# A nanobody against a helix-turn-helix regulator

The nanobody covers a surface of helices and loops on a helix-turn-helix transcriptional regulator from Bacillales, where acidic side chains and exposed backbone lie beside aromatic and aliphatic patches.

Target sequence: MMNEYCDAVIKNSTRHLSPVVKKAVDYIHLHLDHSLSLNEIAAILHVNSSHLSRKFKQDMNMTIIDYINQRRVEEAKLYLQRGNISITEIAFMVGFNDLNYFTRVFKKFTSFTPSQYMKSEQDI

Starting nanobody: EVQLVESGGGLVQPGGSLRLSCAASGYAVSEMKVGWYRQAPGKGREFVAAIRRDGNTLYADSVKGRFTISRDNSKNTVYLQMNSLRAEDTAVYYCAARIRSELGKSYWGQGTQVTVSS

Predicted structure:
Amino acid sequence: MMNEYCDAVIKNSTRHLSPVVKKAVDYIHLHLDHSLSLNEIAAILHVNSSHLSRKFKQDMNMTIIDYINQRRVEEAKLYLQRGNISITEIAFMVGFNDLNYFTRVFKKFTSFTPSQYMKSEQDI
Amino acid sequence: EVQLVESGGGLVQPGGSLRLSCAASGYAVSEMKVGWYRQAPGKGREFVAAIRRDGNTLYADSVKGRFTISRDNSKNTVYLQMNSLRAEDTAVYYCAARIRSELGKSYWGQGTQVTVSS
């Protein structure tokens, strides 16, 4: 329910995004579970990274890194709900390379650690 | 429909090497996150190694430096090269695949037996 609402709001806003930000969003969604950086995305789009950063924040009301992290957290929730996969593996599968960073990011966006979230969603 | 078939298991002496294969069909392996898992008799299934779509890898601490996961897109296959094998590596080895269009779902192979003994 909350994810569908957030998704709907994001989809509405993408209709009015500048071309460079729309291309960045599309690239991010296609490669979400890859190692991504601002510089790589800017290079792919043939634009200056500082320009992309400013336009993305302006159009999306969040930094490009926060957007990537938010989307990765949403995918991680689906794996956590299923169980049978360790938190370290889930962080890796959704594109994080550092478990401690994943834990901080997950808590930032959900108010729970991944471990707390998994326990609250598990059927036994 | 995604299907995975493991092969390459067998009997090997301690210190020996073995290469497992996970042949995928129904979906391009380059678009999968693929992991190797193992299960010894009477124990739970344990993570061994994984490769994700961008080629980055993750290893369990118990196998780092001895095992290497790799992918051959032309053969639609993921490999696990196992070197310096030990008795405690004896298990049935499974591959599992996950795809982004079906988040939270895993496809499993039927497993291949690896036995390390004198």

All structures and outcomes here are computed, and none has been tested experimentally. Numbering runs sequentially along each chain, with no antibody scheme, and residues are the binder's unless assigned to the target. Each trial edits the parent, the best design so far.

## CDR2 and CDR3 on the target's helices

Trial 1 makes D54R and L58I. In CDR2, D54 touches target H34 and hydrogen-bonds to the backbone of target S35, while L58 rests on target T88, E89 and F92. The takeaway is that predicted binding deteriorates sharply. No reliable complex emerges, so contacts cannot explain why.

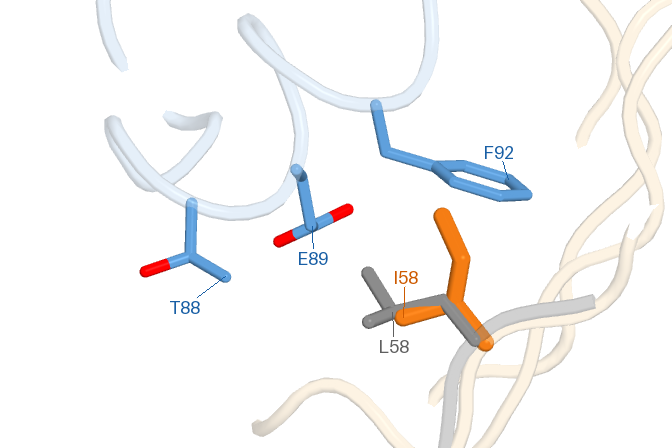
L58I overlaid on the parent's pose near target T88, E89 and F92, with the old side chain gray, the new one orange and target residues blue. These views use one predicted model apiece and draw its polar contacts as dashes; a bond that most other predictions lack is treated as absent in the text.

Trial 2 pairs L58A, at the same patch, with L103M in CDR3, where leucine touches target E75 and L78. The call on predicted binding is strongly unfavorable. M103 adds target M2 and Y79, but A58 keeps only target F92. The packing lost with alanine may outweigh the methionine's reach.

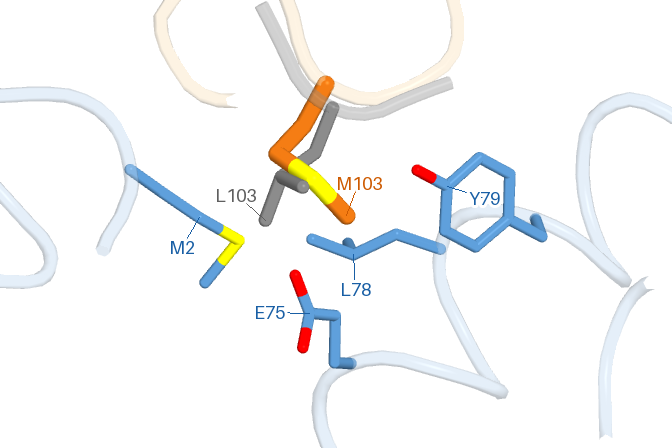
L103M beside target M2, E75, L78 and Y79.

Trial 3 combines L58I with R98E, replacing a CDR3 arginine that lies against target M93. In a word, the prediction is worse, and by far. The model cannot place this variant with confidence. Glutamate might be repelled by target E89, though L58I, shared with trial 1, is equally suspect.

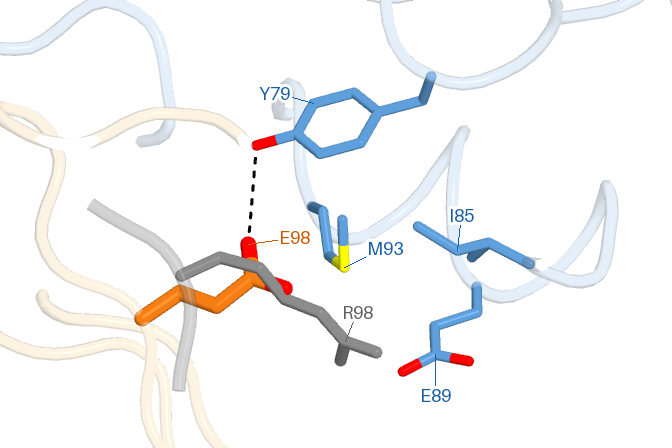
R98E with target Y79, I85, E89 and M93.

Trial 4 makes T57V and G104L. T57 in CDR2 grazes target F92, and the backbone of G104 in CDR3 hydrogen-bonds to target R82. Affinity is estimated to be higher than the parent's, and both edits carry forward. V57 remains peripheral, whereas L104 settles against target L78, Y79 and R82, and the L103 backbone gains a hydrogen bond to target Y79. Covering this largely nonpolar patch is the likely benefit, although neither edit is tested alone.

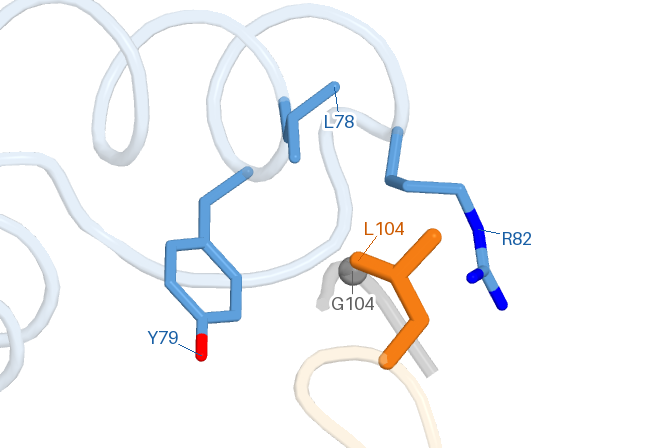
G104L beside target L78, Y79 and R82.

Trial 5 makes R100P and L104R. R100 in CDR3 bonds to the backbone of target H29 and forms a salt bridge with target E75; L104 covers the patch just described. Modelled binding in this mutant is greatly diminished. P100 has no lasting contact, and R104 offers only a backbone hydrogen bond to target R82. Losing a charge pair and nonpolar packing together probably accounts for the drop.

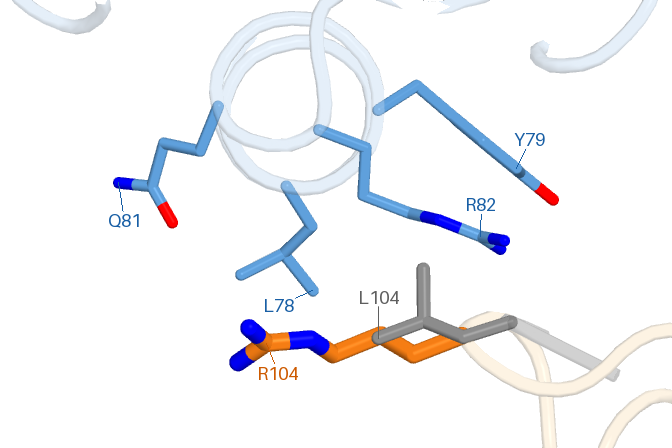
L104R with target L78, Y79, Q81 and R82.

## The polar loops and the surface around target E75

Trial 6 makes R52I and R100G. R52 in CDR2 hydrogen-bonds to the backbone of target D33, F92 and F96, and to target S35 and N97; R100 holds target H29 and E75. The takeaway is a steep decline in predicted binding. No dependable pose is found, plausibly because neither replacement has a side chain that donates hydrogen bonds.

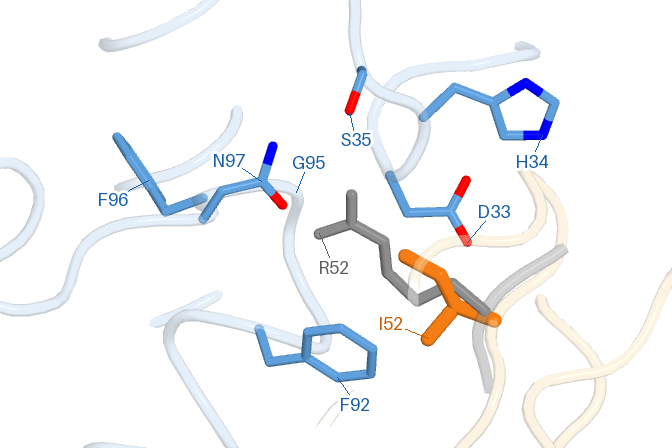
R52I overlaid on the parent's pose, among target D33, S35, F92, F96 and N97.

Trial 7 makes D54E and L103D. D54 meets target H34 and S35, and L103 meets target E75 and Y79. The computed verdict on binding is strongly unfavorable. E54 preserves the loop contacts, but D103 loses steady contact with the target. A carboxylate placed beside target E75 is the likelier culprit.

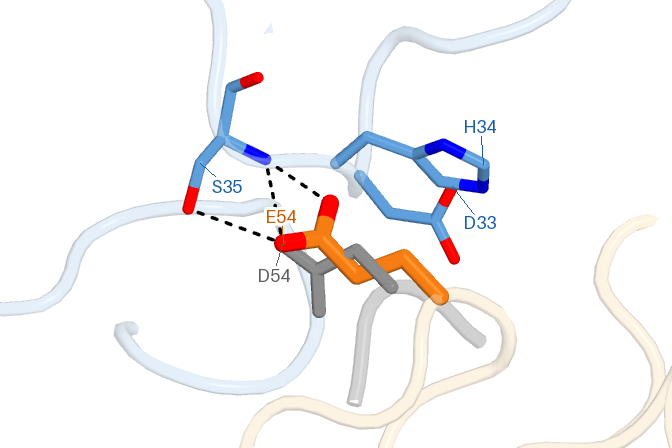
D54E beside target D33, H34 and S35.

Trial 8 makes R52K, within the hydrogen-bond network, and L103R, at the leucine touching target E75. In short, the prediction is much worse. R103 forms a salt bridge with target E75 while R100 loses its own, and K52 retains hydrogen bonds only to the backbone of target D33 and F92. Lysine's amine probably cannot serve as many partners as arginine's broad guanidinium group.

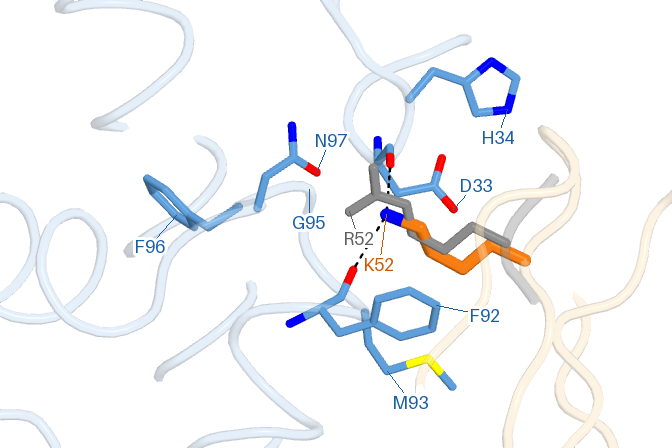
R52K among target D33, F92, G95, F96 and N97.

## Around target F92 and M93

Trial 9 makes V57F and R98V. V57 only brushes target F92, while R98 lies on target M93. Estimated affinity falls far below the parent's. F57 gains nothing, V98 scarcely reaches the target, and both L103 and L104 lose their hold on target Y79. A short, branched residue at 98 may support CDR3 poorly.

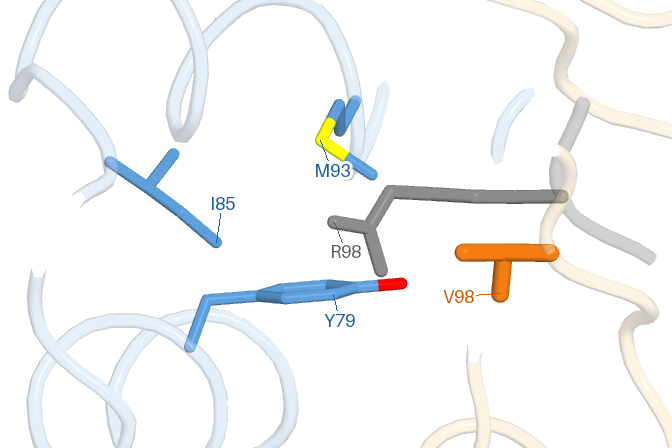
R98V with target Y79, I85 and M93.

Trial 10 makes K33Y and L104G. The binder's K33, in CDR1, forms a salt bridge with target D33 and touches target M93; L104 covers target L78, Y79 and R82. Predicted binding is enhanced in this mutant, which becomes the parent. Y33 hydrogen-bonds to target E89 and lies against target E89, F92 and M93, while G104 barely makes contact. The ring and hydroxyl seem to suit this mixed surface well enough to offset the lost salt bridge and leucine.

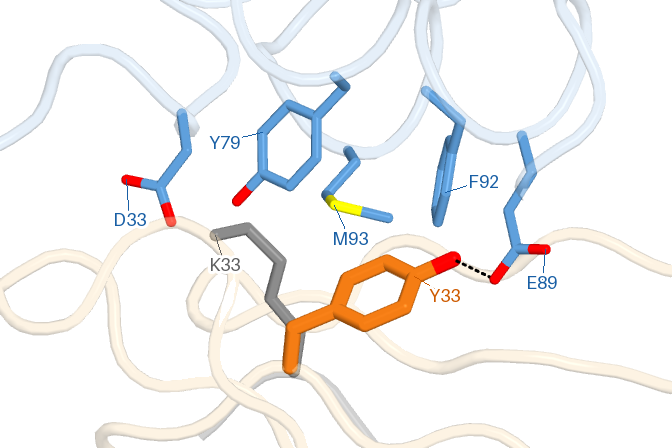
Binder edit K33Y with target D33, E89, F92 and M93.

Trial 11 makes R52F and G104S. R52 ties together the target's loops, and G104 skims target Y79 and R82. The takeaway is that modelled binding deteriorates severely. The S104 backbone bonds to target R82, and F52 leans on target F92 and M93 with none of arginine's hydrogen bonds. Packing alone appears insufficient at 52.

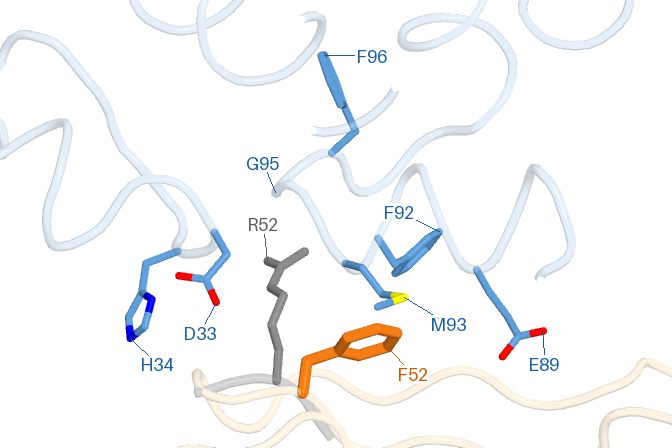
R52F among target D33, F92, M93, G95 and F96.

Trial 12 makes Y33V and R98L. Y33 engages target E89, F92 and M93, and R98 touches target I85 and M93. The call on computed binding is strongly unfavorable. L98 finds target Y79 and M93, but V33 hardly reaches the surface. Loss of the tyrosine's packing and hydrogen bond is a plausible cause, though the arginine may matter too.

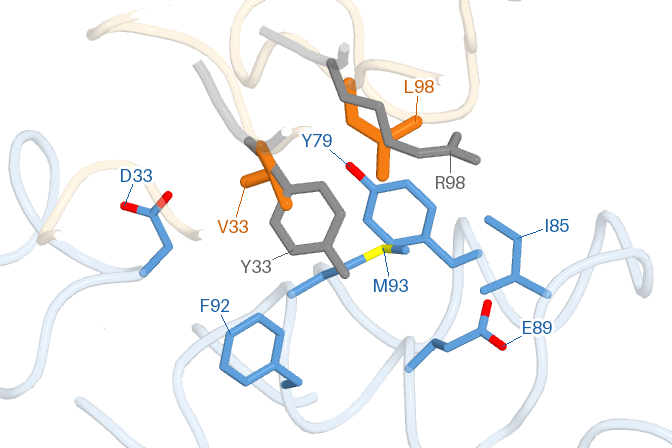
R98L and Y33V with target Y79, I85, E89, F92 and M93.

## The flanks near target H34, R82 and T88

Trial 13 makes R53N and G104A. R53 in CDR2 bonds to the backbone of target L30, pairs with target D33 and touches target H34; G104 skims target Y79 and R82. In a word, the prediction is worse. A104 contacts target R82, but N53 keeps only a hydrogen bond to target D33. Asparagine probably lacks the reach and charge this site favors.

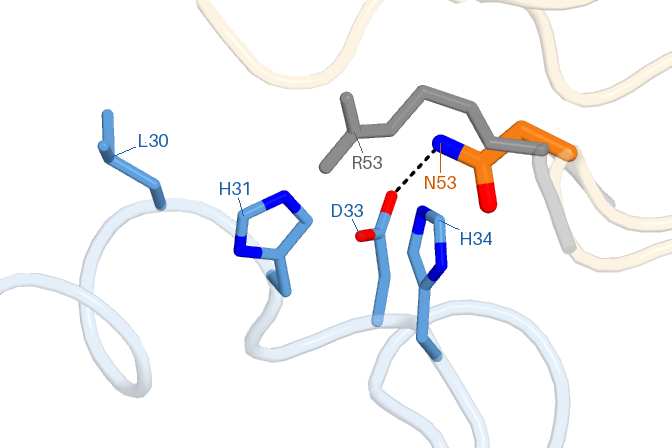
R53N beside target L30, H31, D33 and H34.

Trial 14 makes G104L and S106A in CDR3. G104 has only glancing contacts, and S106 has no steady ones. Affinity is estimated to exceed the parent's, and both edits are kept. L104 again covers target L78, Y79 and R82, and the L103 backbone bond to target Y79 returns. A106 stays out of contact, so the echo of trial 4 points to leucine without isolating it.

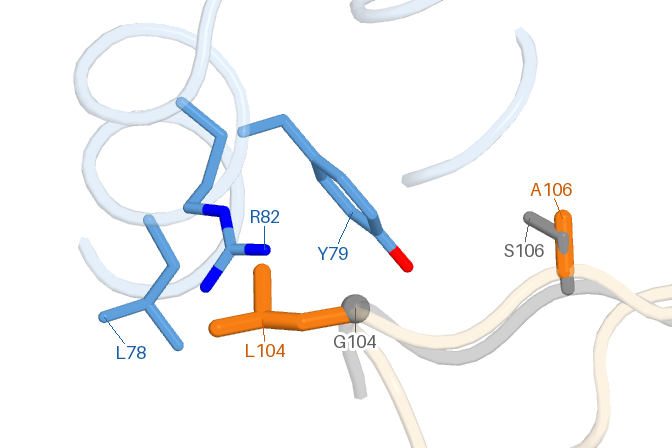
G104L and S106A with target L78, Y79 and R82.

Trial 15 makes D54N and L58M. D54 touches target H34 and bonds to the backbone of target S35, while L58 rests on target T88 and F92. The mutant's predicted binding is diminished. M58 adds target E89, but N54 loses the backbone bond, and R52 loses its bonds to target D33 and S35. The carboxylate may help organize the neighboring network.

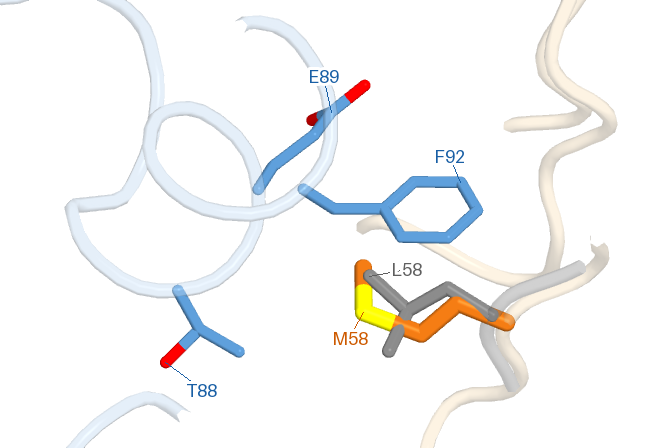
L58M beside target T88, E89 and F92.

Trial 16 makes D54K and L58H, altering the same contacts with target H34, S35, T88 and F92. The takeaway is a large loss of predicted binding. K54 keeps only target H34, H58 keeps only target F92, and R52 and N56 both let go of target S35. A disrupted loop network and thinner packing probably both contribute.

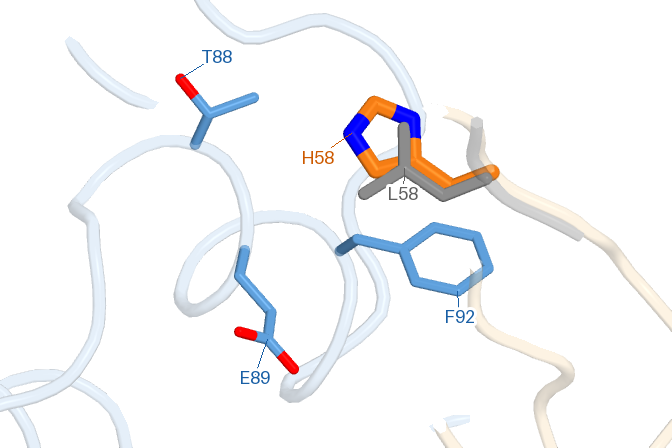
L58H beside target T88, E89 and F92.

## The whole interface

The best design comes from trial 14. It carries K33Y, T57V, G104L and S106A, has a confidently modelled interface, and is predicted to bind far better than the start.

Final sequence: EVQLVESGGGLVQPGGSLRLSCAASGYAVSEMYVGWYRQAPGKGREFVAAIRRDGNVLYADSVKGRFTISRDNSKNTVYLQMNSLRAEDTAVYYCAARIRSELLKAYWGQGTQVTVSS

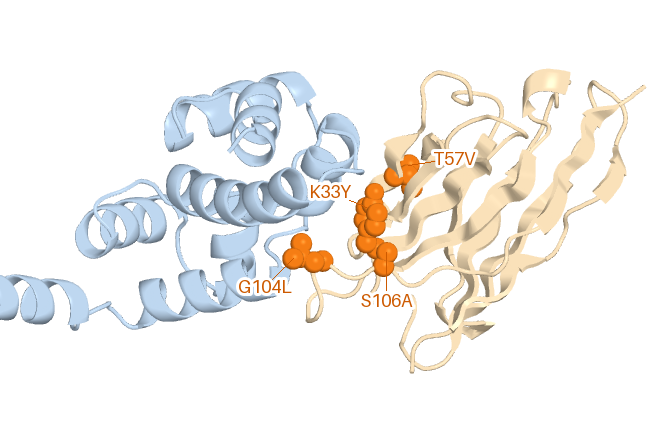
The final complex, with the target pale blue, the binder pale orange and side chains that differ from the start as orange spheres.

Because edits come in pairs, preferences at single positions are inferences. The predictions favor a polar CDR2 against the target's loops: arginine at 52 for its hydrogen bonds, arginine at 53 to pair with target D33, and aspartate at 54 for the backbone of target S35.

On the helices, they favor tyrosine at 33, joining framework Y37 and F47 around target E89, and leucine at 58 over target T88 and F92. In CDR3, they favor R98 on target M93, R100 paired with target E75, and leucines at 103 and 104 along target E75, L78, Y79 and R82. Positions 57 and 106 make little direct contact.

The predictions disfavor replacing the interface arginines, removing the negative charge at 54, substituting L58, shrinking Y33, or putting charge at 103 or 104.